# Reading a minibinder's interface with a prefoldin subunit

The surface this binder covers combines an exposed β-strand edge, an adjoining loop and the faces of two helices. It belongs to a putative prefoldin subunit 6 from Tritrichomonadida. The binder, an 82-residue miniprotein, lays its first strand along that edge and its second and third strands over the helices. All structures and outcomes here come from computation, and none is measured in an experiment.

Target sequence: MTLDIRALEEAGKAVEESHKTLQSLLEQRTQIFIGQRENEIVLDEFEFLSDTDVVMKQVGPTLVREELDAAKQNVKQRLDYMANQLKSLDSKIEATQKIVAAAETKLAQMQARIK

Starting binder: MSEEELRRLIREAREFIEEQARRGQLEDANIWVIRKSDGRWIVILEFPNGPKVIRPDSEADVIAIADAARELIEELRARARS

The predicted pose of the binder on its target:
């Protein structure tokens, strides 16, 4: 059994880089989740609006009154988009967790050959 | 609200808009203003990847924030086309 110092160093780098990738994906997921919570708050605000509440959309320099149902639909579409983004990120996170585990196992096996 | 707090809200809105510009999301941007019957205000900076919700204390603060957001969105859209 021949140990290559460069191979050991490369295995260590693979572990480090896979952890950096995982951390980046987790940070991205957190930001999308925060945005999802904000959209849920907005939809809740819209669901509690009454006939006396006024919803306006900015069109150029002017605020134009908007129908409540249209505003609700826009928020619902955004929630669907964010749910899909979270689903995609969760898949990438799961795949990256497997890569981290494999890299850690490979490094541990190489280290175990050293007595 | 205080002038200092308004400047902070505008700064936060601008930072958020600049982040959406880096993501290429400006073309689908909308600004919503809600006046609640109880006198409260809500400004929503709506982008495909998520909104930013701002709760100003007055109509004057709403106008200041919405105008600042509109101007920055228009400025960044113009830069992207040039």
């Amino acid at each position: 059994m021949t140990l290559d110092i460069r191979a050991l160093e490369e295995a260590g780098k693979a572990v480090e880089e896979s952890h950096k990738t995982l951390q980046s994906l987790l940070e991205q997921r957190t930001q999308i989740f925060i945005g999802q919570r904000e959209n849920e708050i907005v939809l809740d605000e819209f669901e509690f609006l009454s006939d006396t509440d006024v919803v306006m959309k900015q069109v150029g320099p002017t605020l134009v009154r908007e129908e409540l149902d249209a505003a609700k639909q826009n928020v619902k579409q955004r929630l669907d988009y964010m749910a899909n983004q979270l689903k995609s990120l969760d898949s990438k996170i799961e795949a990256t967790q497997k890569i981290v585990a494999a890299a850690e196992t490979k490094l541990a096996q190489m280290q175990a050959r050293i007595k | 609200m205080s002038e200092e707090e308004l400047r902070r809200l505008i700064r936060e809105a601008r930072e958020f808009i600049e982040e959406q510009a880096r993501r290429g999301q400006l073309e689908d941007a909308n600004i919503w203003v809600i006046r609640k019957s109880d006198g409260r205000w809500i400004v929503i900076l709506e982008f495909p990847n998520g909104p930013k919700v701002i709760r100003p204390d007055s109509e004057a603060d709403v106008i200041a924030i919405a105008d600042a957001a509109r101007e920055l969105i228009e400025e960044l859209r113009a830069r992207a086309r040039s």

Each step makes replacements in the binder and is compared with the working design, the best version up to that point.

## Step 1: V33K and N49Q

Binder V33, in the first strand, pairs its backbone with target M56 and rests against M56 and L63. Binder N49, in a loop, hydrogen-bonds to target Y81. What do V33K and N49Q do?

The pair is predicted to be deleterious, and no reliable bound arrangement emerges. Lysine's charge probably suits that nonpolar patch poorly, though N49Q may contribute. The starting design stays.

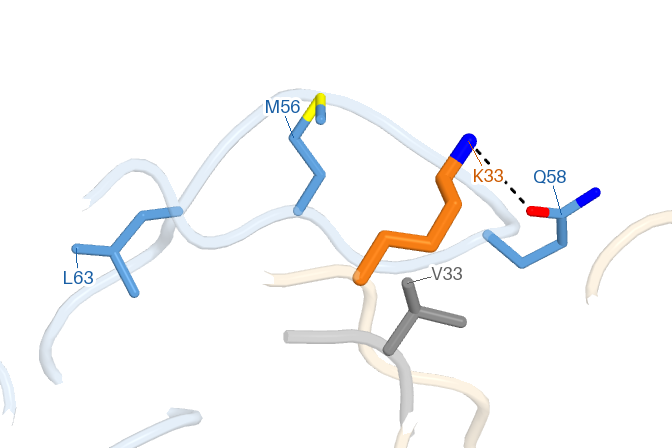
Binder V33K near target M56, Q58 and L63, with the old side chain gray, the new one orange and target residues blue. The close-ups each come from a single predicted structure, whose polar contacts are dashed; the description keeps to bonds found in a majority of the models.

## Step 2: S37G and E46Q

Binder loop residue S37 touches target T52 and hydrogen-bonds to D53. Binder E46, in the second strand, forms a salt bridge with target R78. How do S37G and E46Q fare?

They are predicted to be beneficial, and both enter the working design. G37 keeps the backbone bond to target D53, while Q46 still touches R78 and now hydrogen-bonds to N39. A neutral amide may suit this spot better than an acid, but glycine's flexibility could also help.

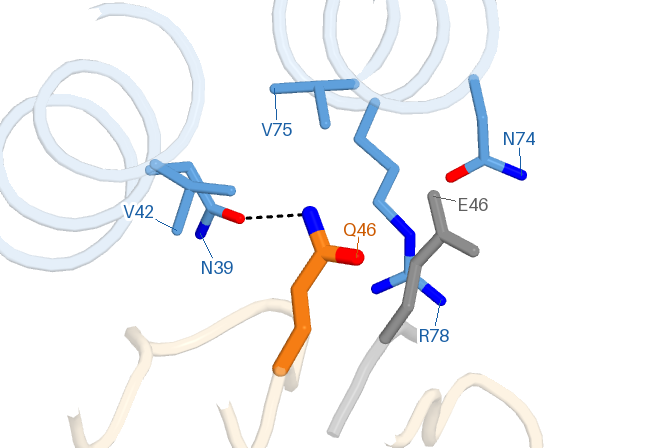
Binder E46Q with target N39, V42, N74, V75 and R78.

## Step 3: I34A and F47R

Binder I34, in the first strand, lies against target F46 and L49. The backbone of binder F47 hydrogen-bonds to target N39. What follows from I34A and F47R?

The prediction is strongly deleterious, with no dependable placement of the binder, and both are dropped. Alanine likely leaves a hydrophobic contact unfilled, and trading phenylalanine for arginine may disturb the binder's own fold.

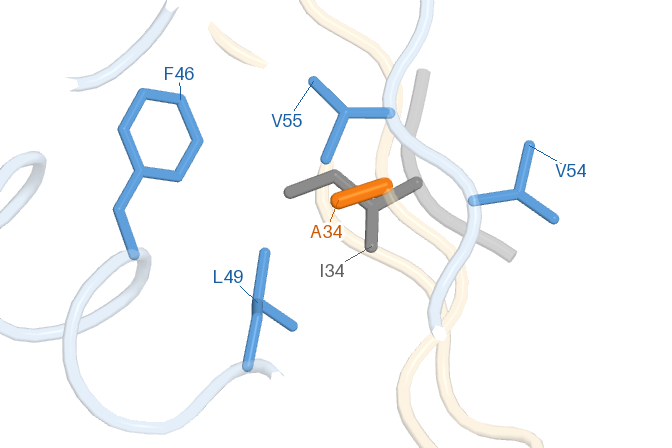
Binder I34A with target F46, L49, V54 and V55.

## Step 4: D28P and V33I

Binder loop residue D28 makes a backbone hydrogen bond to target R78, and binder V33 sits against target M56 and L63. What is the effect of D28P with V33I?

This step is predicted to be deleterious and is set aside. I33 reproduces valine's contacts, whereas P28 only grazes target R78. The lost bond is the more visible explanation, although isoleucine's extra bulk is not ruled out.

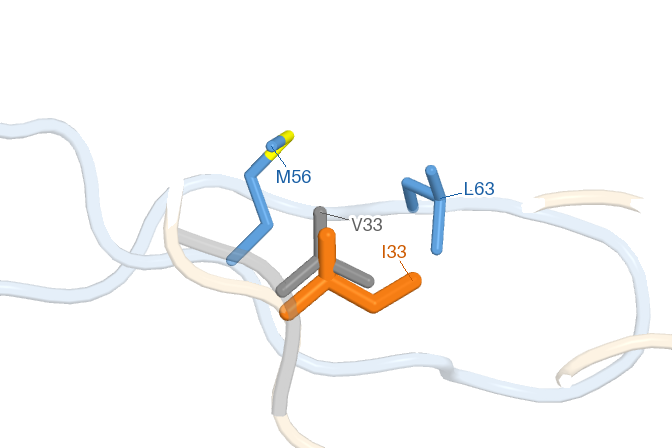
Binder V33I with target M56 and L63.

## Step 5: A29P and K36R

Binder A29, in a loop, scarcely reaches target R78. Binder K36, at the end of the first strand, touches target L49 and forms a salt bridge with D53. How do A29P and K36R compare?

A beneficial effect is predicted, and both are carried forward. Their own contacts are unchanged, but binder D28 gains a salt bridge to target R78, and binder P51 reaches target I41. Proline may steady the loop holding D28, though arginine's share cannot be separated.

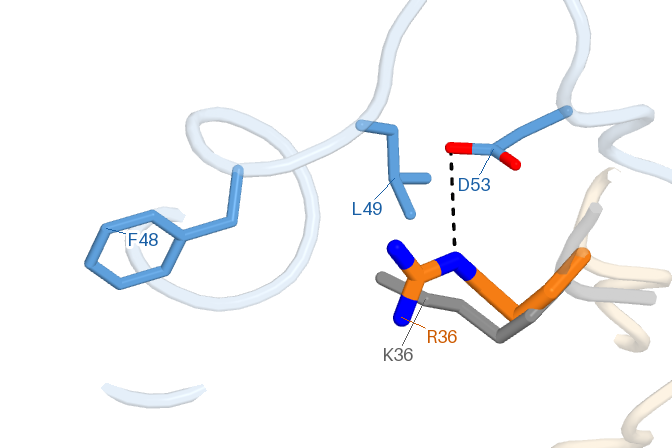
Binder K36R with target F48, L49 and D53.

## Step 6: G37H and I44N

Binder G37 bonds through its backbone to target D53. Binder I44, in the second strand, leans on target V42 and E45. What comes of G37H and I44N?

Together they are predicted to be deleterious, so neither stays. H37 keeps the bond and adds contact with target T52, but N44 hardly reaches V42. Nearby, binder Q46 loses target V42 and binder P48 loses its bond to target N39. A polar residue at 44 may loosen this part of the sheet.

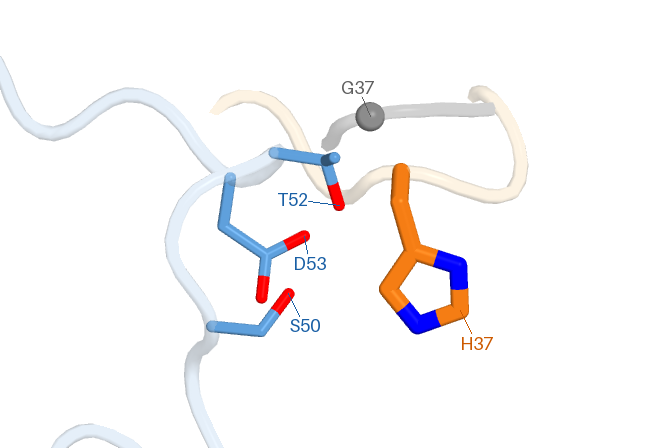
Binder G37H with target S50, T52 and D53.

## Step 7: P29A and R36F

Binder P29 only brushes target R78, while binder R36 touches target L49 and pairs with the charge of D53. What happens with P29A and R36F?

The predicted effect is deleterious, and the working design stands. F36 touches the same residues but cannot form a salt bridge. A29 remains marginal, and binder D28 loses its salt bridge to target R78. Either lost charge pair could account for the decline.

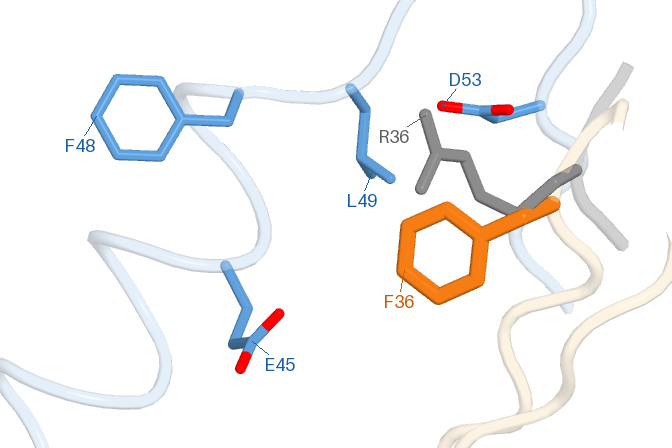
Binder R36F with target E45, F48, L49 and D53.

## Step 8: V53F

Binder V53, in the third strand, has no persistent target contact in the working design. What does V53F do?

It is predicted to be beneficial and is kept. F53 reaches target I41 and E45, even as binder I44, P51 and R55 give up contacts with those residues. The gain belongs to this lone replacement, probably because the larger ring spans a gap to the helix that valine cannot.

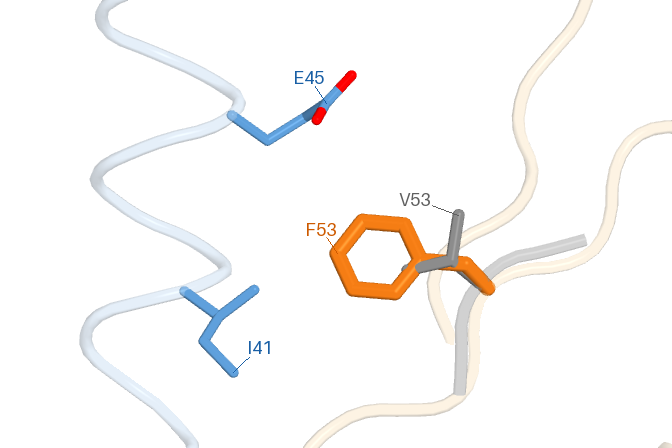
Binder V53F with target I41 and E45.

## Step 9: Q46I and P48A

Binder Q46 hydrogen-bonds to target N39 and touches V42. The backbone of binder loop residue P48 also bonds to N39. How does the design respond to Q46I and P48A?

The pair is predicted to be strongly deleterious and is discarded. I46 touches target E38 and V42, and the backbone bond of A48 shifts to E38. Binder N30 also loses its bonds to target N74 and R78. Removing the amide and the rigid proline plausibly unsettles this polar network.

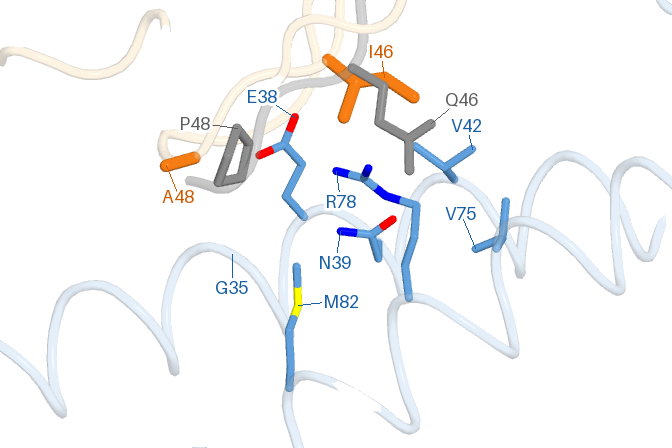
Binder Q46I and P48A with target G35, E38, N39, V42, V75, R78 and M82.

## Step 10: R35E and P51Y

Binder R35, in the first strand, pairs its backbone with target V54. Binder P51, in the third, sits against target E38 and V42. Where do R35E and P51Y lead?

A strongly deleterious result is predicted, and neither is retained. E35 preserves the pairing. Y51 adds target I41, which binder F53 loses, so the rings may compete for space. A new negative charge near target D53 could also be costly.

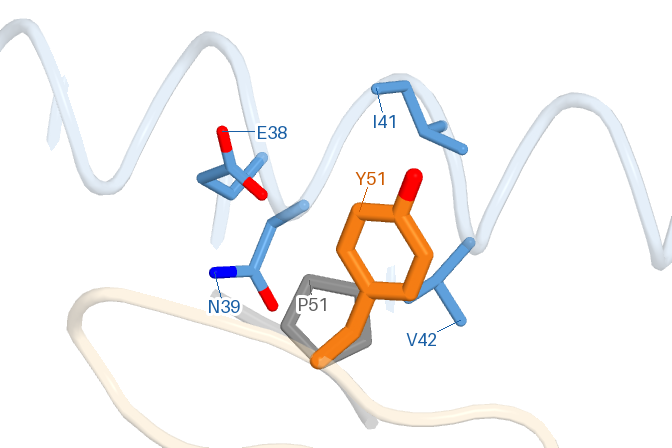
Binder P51Y with target E38, N39, I41 and V42.

## Step 11: D28E and R70H

Binder D28 holds target R78 through a salt bridge and a backbone bond. Binder R70, in the second helix, touches target Q58, G60 and P61 and bonds to the G60 backbone. What do D28E and R70H change?

The step is predicted to be neutral, leaving the working design as it is. E28 keeps the salt bridge and backbone bond, and H70 gives up only target P61. The interactions that matter apparently survive.

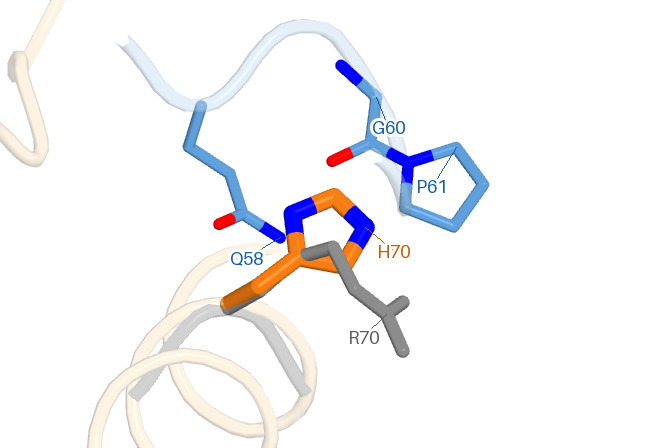
Binder R70H with target Q58, G60 and P61.

## Step 12: R70S

Binder R70 extends over target Q58, G60 and P61. How does the much smaller serine of R70S fare?

Here the prediction is neutral, and arginine stays. S70 still touches target Q58 and bonds to the G60 backbone. Arginine's length and charge therefore seem to add little at this position.

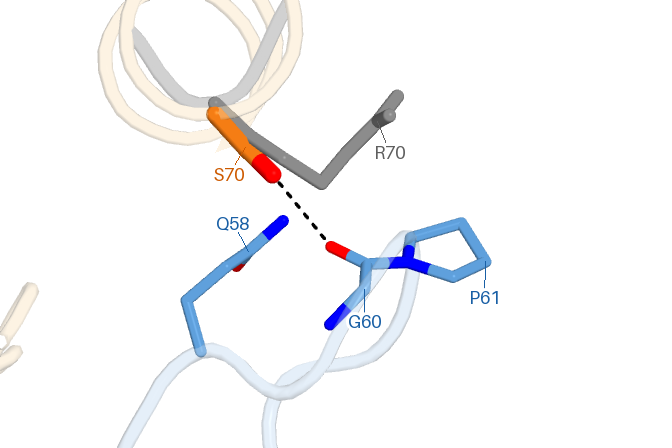
Binder R70S with target Q58, G60 and P61.

## Step 13: G50P and V62R

Binder G50, at the start of the third strand, skims target E38 and N39. Binder V62, in the second helix, just reaches target L63. What results from G50P and V62R?

They are predicted to be strongly deleterious and are left behind. P50 settles against target E38 and R62 stays peripheral, so the contacts do not explain the drop. Proline may strain the binder's turn, or arginine may disrupt its internal packing.

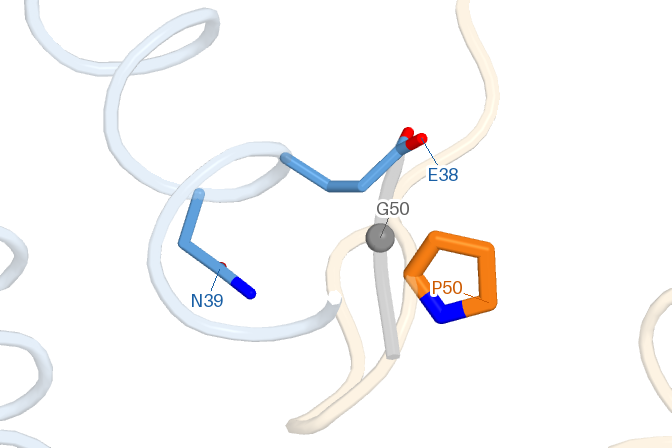
Binder G50P with target E38 and N39.

## Step 14: N30H and R70H

Binder N30, at the start of the first strand, hydrogen-bonds to target N74 and R78. Binder R70 lies over target Q58, G60 and P61. What about N30H with R70H?

This combination is predicted to be deleterious and is not adopted. H30 keeps those bonds and adds target K57, while H70 loses P61 and binder D28 fits less closely against target R78. Since R70H is tolerated in step 11, suspicion falls on the ring at 30, though the contacts show no clear cause.

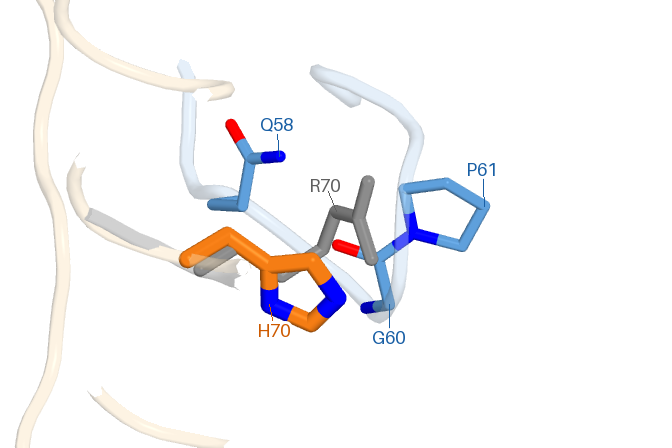
Binder R70H with target Q58, G60 and P61.

## Step 15: I54L and R70H

Binder I54, in the third strand, makes no lasting target contact, and binder R70 covers target Q58, G60 and P61. What is the outcome of I54L and R70H?

A neutral effect is predicted, so the working design is unchanged. L54 also stays clear of the target, and H70 again retains Q58 and G60. This supports the inference that N30H is the liability in step 14.

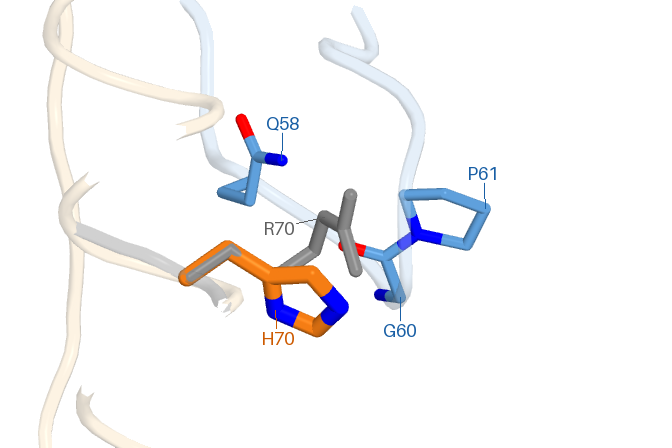
Binder R70H with target Q58, G60 and P61.

## Step 16: N30Q and I63V

Binder N30 bonds to target N74 and R78, while binder I63, in the second helix, grazes target L63. How do N30Q and I63V perform?

The pair is predicted to be neutral and is not carried forward. Q30 keeps the bond to target R78, touches K57 and exchanges N74 for the backbone of Q58. V63 has no stable target contact. A flexible amide at 30 seems able to find alternative partners.

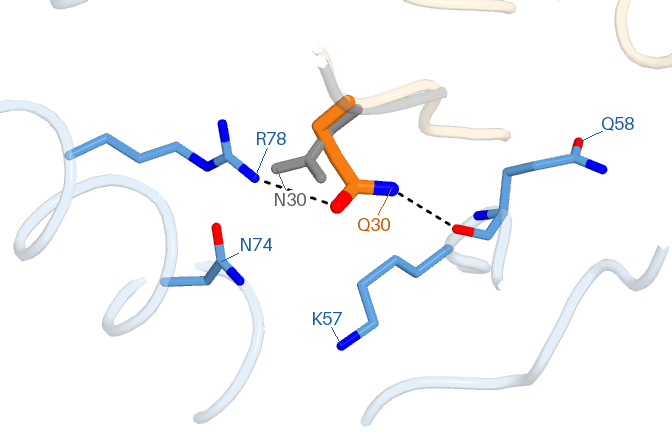
Binder N30Q with target K57, Q58, N74 and R78.

## Step 17: I44L and Q46I

Binder I44 now lies only loosely against target V42, E45 and F46. Binder Q46 bonds to target N39 and touches V42. What do I44L and Q46I bring?

The prediction is strongly deleterious, and both are rejected. L44 sits closer to target V42 and F46, but I46 leaves N39 and lies against R78. As in step 9, binder N30 loses target N74 and R78. Q46I is common to both steps and is the likely cause, though it is never tested alone.

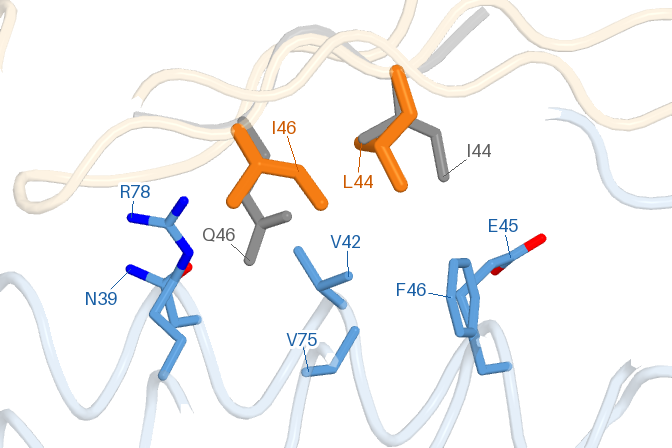
Binder Q46I and I44L with target N39, V42, E45, F46, V75 and R78.

## Step 18: G37S

Binder G37 meets target D53 through a backbone bond. What happens when G37S restores the starting serine?

The reversal is predicted to be neutral, and glycine remains. S37 keeps the bond and regains target T52. This suggests that E46Q supplies the benefit in step 2. Because serine's contacts match histidine's, it also points tentatively to I44N in step 6.

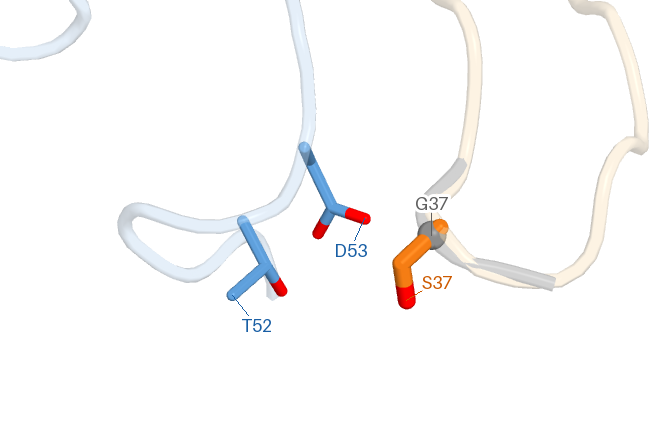
Binder G37S with target T52 and D53.

## Step 19: R36Y and F47P

Binder R36 touches target L49 and forms a salt bridge with D53, and the backbone of binder F47 bonds to target N39. How do R36Y and F47P turn out?

They are predicted to be deleterious and are not kept. Y36 stays against target L49 and bonds to E45, but loses D53. The backbone bond of P47 moves to target R78. As in step 7, an aromatic residue at 36 forfeits the salt bridge, though proline may also distort the second strand.

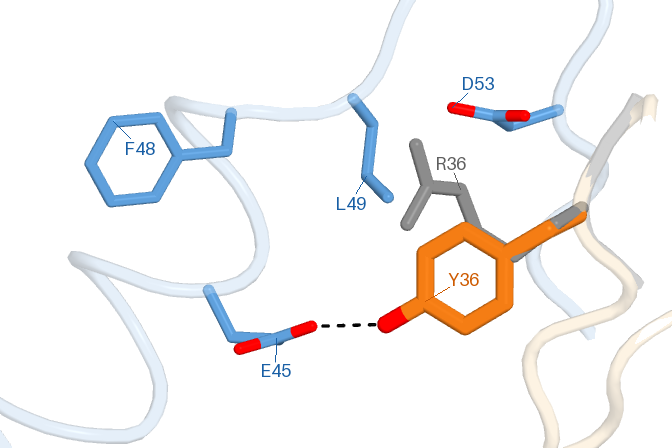
Binder R36Y with target E45, F48, L49 and D53.

## The resulting design

The best design overall is the one from step 8, carrying A29P, K36R, S37G, E46Q and V53F. Together these are predicted to be strongly beneficial relative to the start, and the interface is modelled with confidence.

Final binder: MSEEELRRLIREAREFIEEQARRGQLEDPNIWVIRRGDGRWIVILQFPNGPKFIRPDSEADVIAIADAARELIEELRARARS

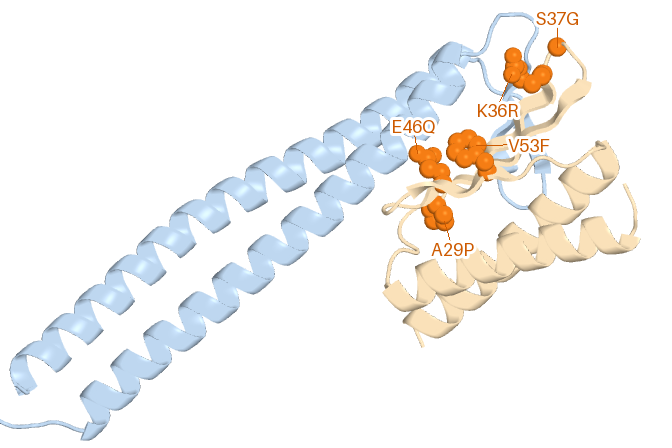
The whole final complex, with the target pale blue, the binder pale orange and side chains that differ from the start as orange spheres.

## What this target wants

The predictions favor a binder strand paired with the target's exposed edge, with binder I31, V33 and R35 bonding through their backbones to target Q58, M56 and V54. Nonpolar side chains line this seam: binder V33 against target M56 and L63, I34 against F46 and L49, and W32 among F46, V55, K57, A71 and N74.

Around it, they favor matched charges and amides. Binder 36 suits a positive side chain facing target D53, and binder 28 an acid facing R78, with the neighboring proline at 29. An amide at binder 30 bonds to target R78, and glutamine at 46 bonds to N39. The clearest single gain is phenylalanine at binder 53, against target I41 and E45. Binder positions 37 and 70 appear tolerant, keeping their hydrogen bonds with different side chains.

The predictions argue against isoleucine at binder 46, aromatic residues at 36 and histidine at 30. Less certainly, since the replacements come in pairs, they discourage a charge at 33, a small residue at 34, a polar one at 44, proline at 28, and changes to the F47–P51 turn that meets target E38 and N39.